The target is a YD repeat-containing protein from an unclassified Prevotella, possibly a single domain of it. The site is a surface of strands bearing exposed aromatic side chains, bordered by a short helix and lysine-containing loops.

Target sequence: MRKVVFSILLLMSLSANAQQRQISYVETSSSGSWYHVYDTNGKKITTLAQQSVGELIGWSAEIIVTKSGSWYKILDPQGKTLKTMSEQTLGTVISVSGNTFTSRSGNWISIYDKTGRKISSRPAN

Starting binder sequence: MSEEEMQAYFDEFNEMMIEYMERAEAAGRGGPQTPEEEAEEDREFDRMFAAFLAKMEARARRAQ

Predicted structure:
Amino acid sequence: MRKVVFSILLLMSLSANAQQRQISYVETSSSGSWYHVYDTNGKKITTLAQQSVGELIGWSAEIIVTKSGSWYKILDPQGKTLKTMSEQTLGTVISVSGNTFTSRSGNWISIYDKTGRKISSRPAN
Amino acid sequence: MSEEEMQAYFDEFNEMMIEYMERAEAAGRGGPQTPEEEAEEDREFDRMFAAFLAKMEARARRAQ
């Protein structure tokens, strides 16, 4: 019983670590048409079309935020869209950190999680 | 075409890119690249995107 539980926990730990990819940096191609997303081993995770996702607003180890027209997109490191949110809802995204991003709309500053849920807000002054 | 419909088409292309990169990784082609290899790959991506745009335009014409 105890030996089997130890082996299962070890296997689950190794599997979880092997599946997690984190962004080390995002680089715009020389033409400007592509964003190359690299992991912490220097390996390319994905490439995003600028025409598809729009302007690169910011990124963290966990998420990428872009804006095309009036729409923000929150992407995971593989480039999968986690959430699309309107500029009317968010205002201006001013920072991206960890699994959250921060926006300013009028006199309010709000922090959202990567699924677009508002987790805090406060007056700007 | 509405901005929402256009974004849905571009999300489709993004999903195609995810699948492409996953297949490249499985085939052992996801490792470090020289600048020339990266430029060649970007030219291939340009061709893929152009083909996707043609497909998107054809679907839009049929929906009219």

This 64-residue minibinder meets the target with two helices and their connecting loop. Helix 1 runs past target S52, T47 and G79, while helix 2 lies over target W34 and H36. All structures here are models, and every effect on binding is an estimate that no experiment has tested.

Each step edits the baseline, the best design so far. Edited positions always belong to the binder.

## Step 1: position 41

E41->R, in helix 2, is computed to be strongly unfavorable. The glutamate forms a salt bridge with target K44, whereas the arginine variant cannot be placed reliably on the target. A positive charge facing that lysine probably turns attraction into repulsion.

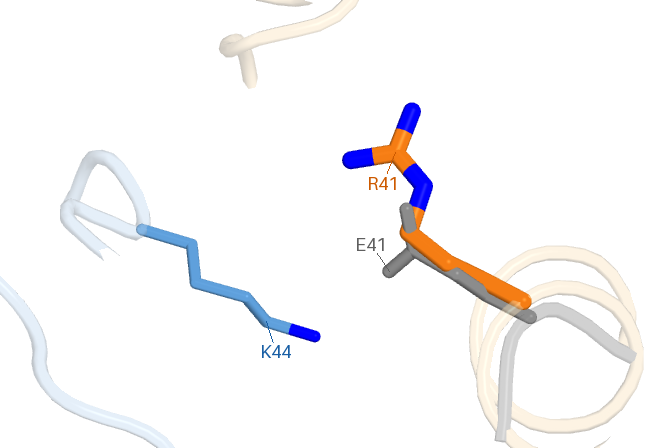
E41->R beside target K44, with the old side chain gray, the new one orange and target residues blue. The close-ups each come from a single predicted structure, whose polar contacts are dashed; the text counts only contacts that most of the models share.

## Step 2: position 38

E38->N, in helix 2, outperforms the baseline in silico and is kept. The glutamate has a salt bridge to target K44 and hydrogen bonds to H36 and Y38, but sits near the like charge of target E27. Asparagine still rests against H36 and hydrogen bonds to Y38 and K44. Relief from repulsion plausibly outweighs the lost salt bridge.

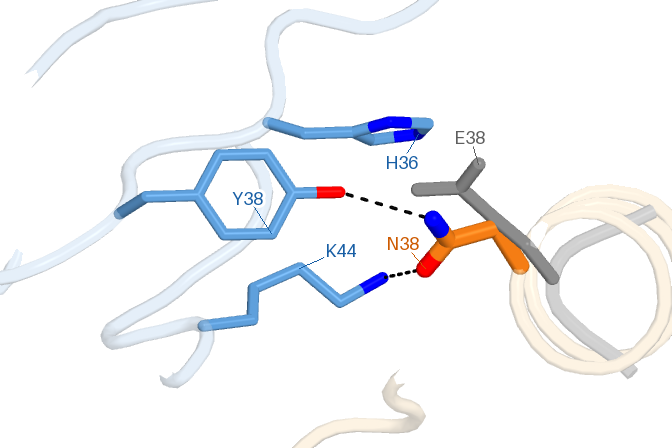
E38->N with target H36, Y38 and K44.

## Step 3: positions 42, 45 and 49

With D42->E, F45->A and F49->M together in helix 2, predicted binding is greatly reduced. E42 preserves the hydrogen bond to target H36. A45 still touches target W34 but no longer reaches T47, and M49 only grazes Q51, against which the phenylalanine rests. Removing two aromatic rings may leave this face underpacked, though the edits cannot be separated here.

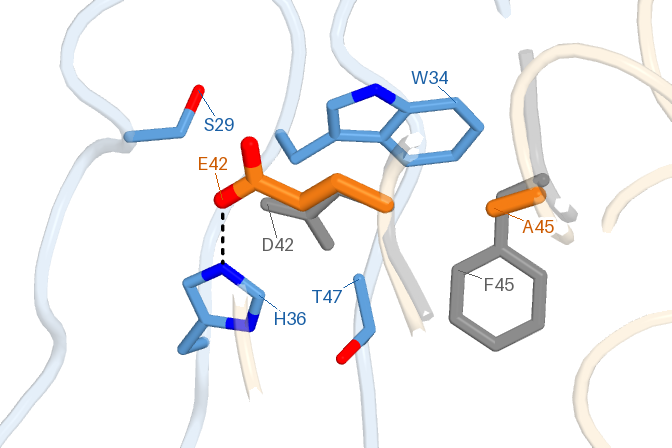
D42->E and F45->A with target S29, W34, H36 and T47.

## Step 4: position 3

E3->D, early in helix 1, leaves predicted binding essentially unchanged, so the baseline stands. Glutamate hydrogen bonds to target S70 and lies against W71, while the shorter aspartate holds no lasting contact. These peripheral interactions appear to contribute little.

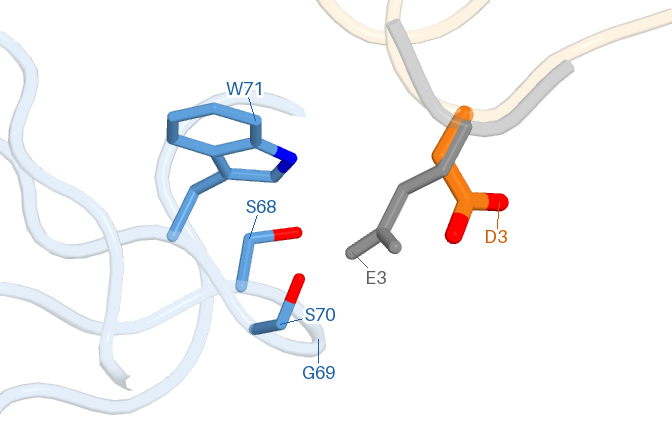
E3->D near target S68, G69, S70 and W71.

## Step 5: positions 14, 45 and 46

The combination of N14->H, F45->K and D46->L is expected to hurt substantially. In the baseline, N14 on helix 1 hydrogen bonds to the backbone of target G79. On helix 2, F45 covers target W34 and T47, and D46 hydrogen bonds to W34. The variant has no dependable modelled position, and any of the edits could be responsible.

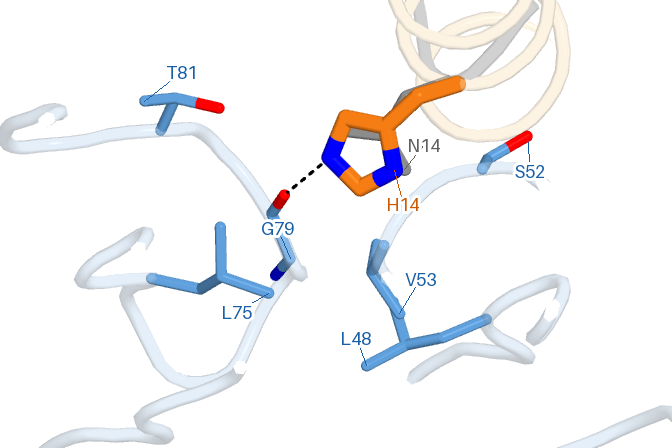
N14->H among target L48, S52, V53, L75, G79 and T81.

## Step 6: position 10

Predicted binding is improved by F10->L, in helix 1, and the edit joins the baseline. Both side chains pack against target S52, but the leucine model also shows a backbone hydrogen bond to it, a contact seen earlier in the starting design. A smaller hydrophobic side chain may let the helix seat more comfortably.

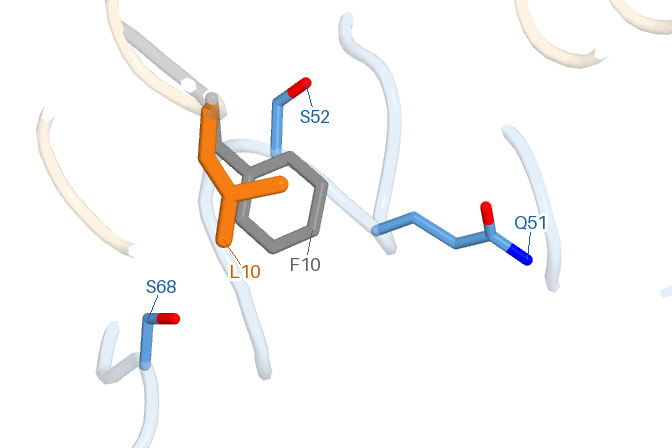
F10->L with target Q51, S52 and S68.

## Step 7: position 49

F49->M, now alone, is computed to be favorable and is carried forward. Phenylalanine packs against target Q51, whereas the flexible methionine brushes W34, A49, Q51 and S52. Binder Q7 trades its hydrogen bond to target S68 for one to the S52 backbone, and binder E3 loses contacts with S70 and W71. The gain may reflect a small shift in seating. It also points to the other two edits as the likelier trouble in step 3.

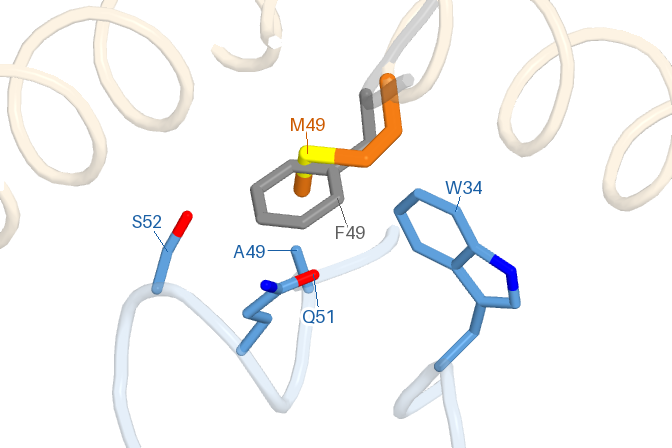
F49->M with target W34, A49, Q51 and S52.

## Step 8: positions 25, 33 and 53

A design with E25->D, Q33->L and L53->I underperforms by a wide margin in silico. D25, on helix 1, retains the salt bridges to target R21 and K43. In the loop, leucine cannot replace the hydrogen bond from Q33 to target K44. Position 53, on helix 2, only skims target Q51 with either side chain. The lost hydrogen bond is a plausible cost, but is not tested alone.

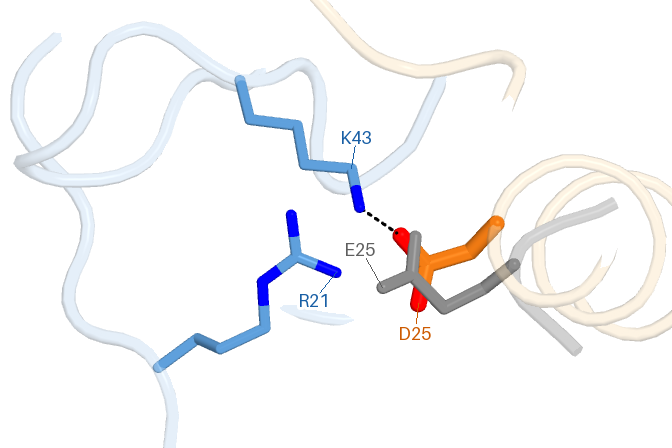
E25->D with target R21 and K43.

## Step 9: position 53

L53->I by itself is expected to hurt. Both residues make only glancing contact with target Q51, but binder L10 loses its packing against Q51, as it also does in step 8. Isoleucine branches close to the backbone and may disturb local helix packing. The setback is smaller than in step 8, suggesting an added cost there from position 25 or 33.

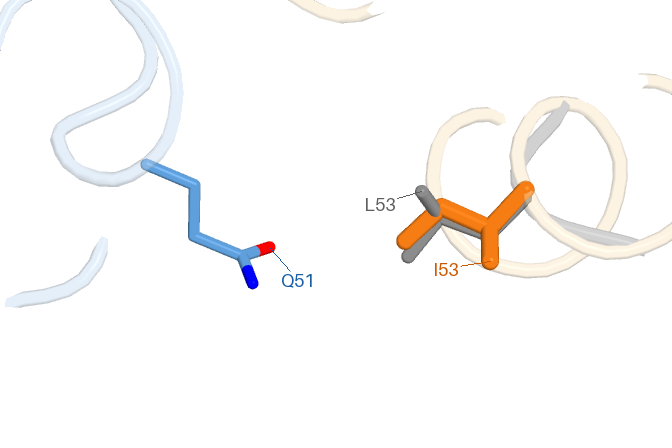
L53->I beside target Q51.

## Step 10: positions 30, 42 and 45

Together, G30->E, D42->I and F45->W are computed to be highly unfavorable. No trustworthy arrangement of the complex emerges. The edits replace a flexible loop glycine near target K43, remove the side chain that hydrogen bonds to target H36, and enlarge the ring over target W34 and T47. Their individual costs are unknown.

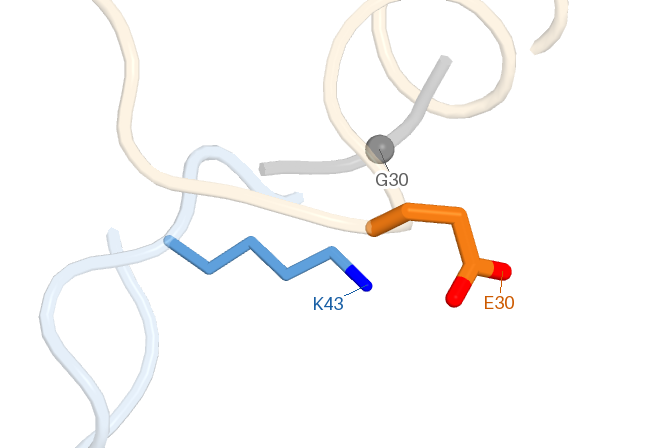
G30->E near target K43, overlaid on the baseline pose.

## Step 11: position 45

Predicted binding is sharply reduced by F45->L. Leucine touches the same target residues, W34 and T47, so the contacts alone do not explain the loss. The broad, flat phenyl ring may fit against the tryptophan especially well. That would be consistent with the poor results of designs carrying alanine, lysine or tryptophan here, although those have other edits too.

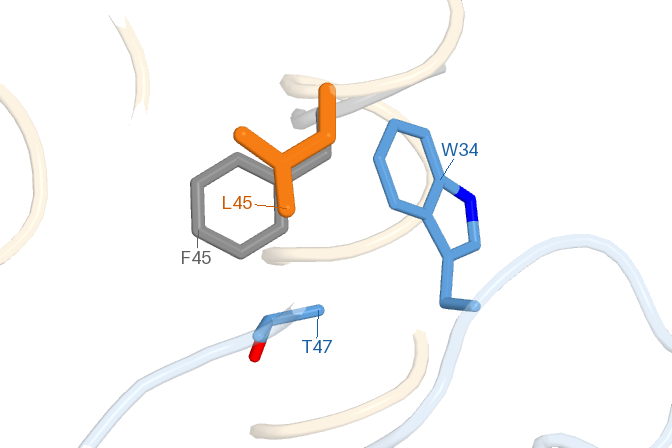
F45->L with target W34 and T47.

## Step 12: positions 7, 10 and 42

Q7->E, L10->H and D42->W jointly underperform severely in silico. In the baseline, Q7 and L10 both engage target S52, while D42 sits against target W34 and H36. The variant lacks a credible binding geometry. Added charge and polarity near S52, or crowding beside W34, could each contribute.

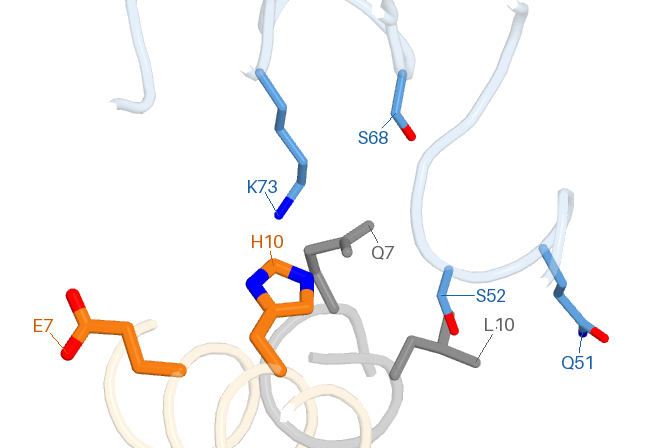
L10->H and Q7->E near target Q51, S52, S68 and K73, overlaid on the baseline pose.

## Step 13: positions 18, 30 and 49

The set I18->A, G30->K and M49->N is expected to hurt greatly. Its placement is too uncertain for new contacts to be read. Alanine shortens the side chain covering target G79 and K80, lysine brings positive charge near target K43, and asparagine puts a polar group near target W34. None can be singled out.

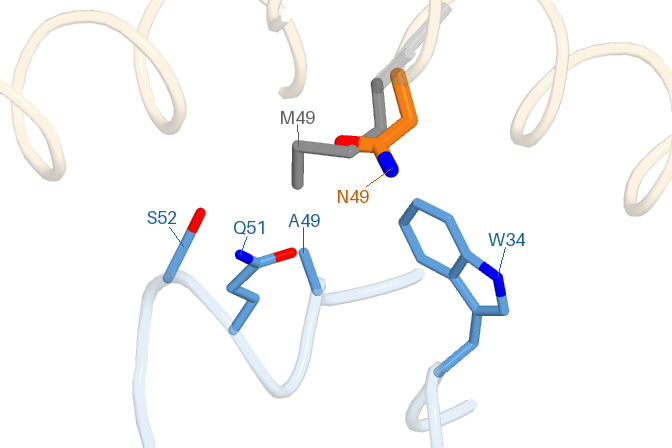
M49->N near target W34, A49, Q51 and S52, overlaid on the baseline pose.

## Step 14: position 18

I18->Q, in helix 1, is computed to be markedly unfavorable. Isoleucine packs against target G79 and K80, while glutamine keeps only K80. Binder Q7 also loses its hydrogen bond to target S52, and renewed contacts from binder E3 to S70 and W71 do not compensate. A hydrophobic side chain seems better suited to covering this glycine-containing loop.

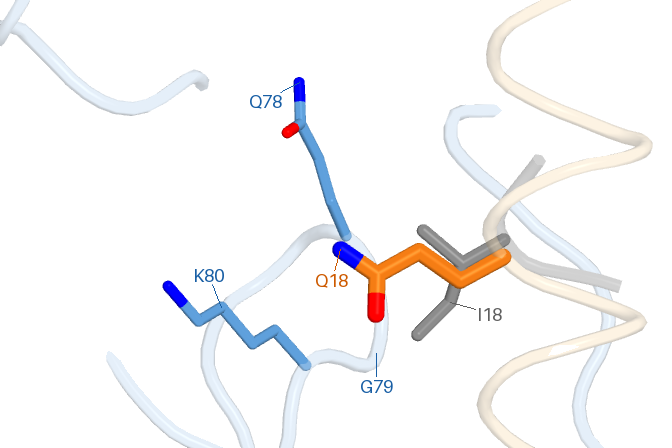
I18->Q with target Q78, G79 and K80.

## Step 15: positions 3, 21 and 53

With E3->P, M21->Y and L53->I, predicted binding is improved, and all three enter the baseline. On helix 1, methionine packs against target K44 and T46. Tyrosine extends this to I45 and T47 and hydrogen bonds to T47, while binder M49 settles against target W34. Position 3 has no persistent contact before or after, and I53 remains barely in reach of Q51. Since L53->I alone is unfavorable, tyrosine is the likeliest source of the gain, though it is not isolated.

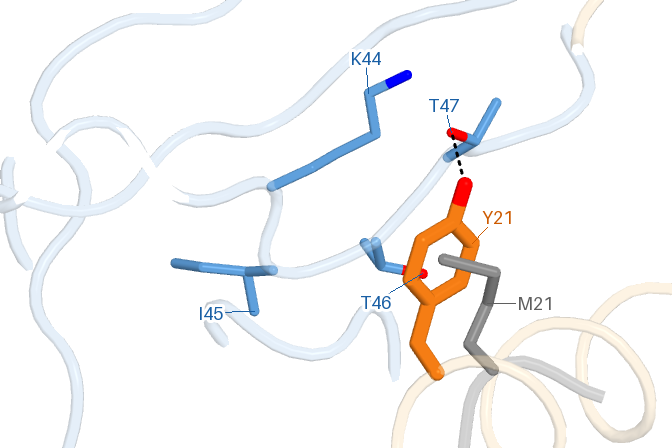
M21->Y along target K44, I45, T46 and T47.

## Step 16: position 10

L10->K underperforms the baseline heavily in silico. Lysine still touches target S52, but the packing against Q51 and the backbone hydrogen bond to S52 disappear. A long, charged side chain probably fits poorly where a compact hydrophobic one sits well.

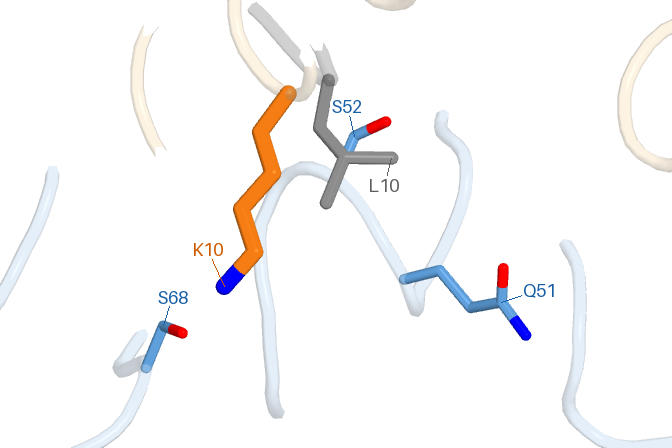
L10->K with target Q51, S52 and S68.

## What the target asks of a binder

The best design comes from step 15 and carries E3->P, F10->L, M21->Y, E38->N, F49->M and L53->I. Its interface is modelled with confidence, and its predicted binding is greatly improved over the start.

Final binder sequence: MSPEEMQAYLDEFNEMMIEYYERAEAAGRGGPQTPEENAEEDREFDRMMAAFIAKMEARARRAQ

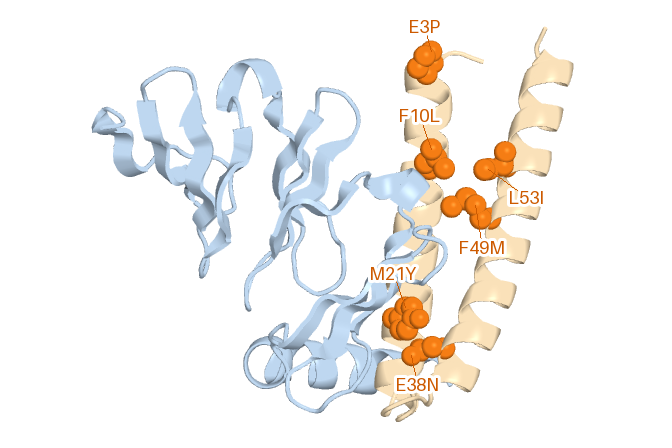
The final complex, with the target pale blue, the binder pale orange and side chains that differ from the start as orange spheres.

The predictions favor well-fitted hydrophobic side chains on both binder helices: phenylalanine at 45 over target W34 and T47, isoleucine at 18 over G79 and K80, leucine at 10 beside Q51 and S52, and methionine at 49 between W34 and Q51. Tyrosine at 21 appears to suit the target's K44 to T47 stretch, with less direct evidence.

Around these, the models favor polar groups matched to local charge. Binder E41 pairs with target K44, and neutral N38 hydrogen bonds without repelling target E27. The best design also retains salt bridges from binder D11 to K73 and E25 to R21 and K43, along with hydrogen bonds from binder Q7, N14, Q33, D42 and D46, none of these tested by a single edit. Contacts from position 3 appear dispensable.

The predictions argue against positive charge at 41 or 10, a polar replacement at 18, and giving up the phenyl ring at 45, even for a side chain that reaches the same neighbors.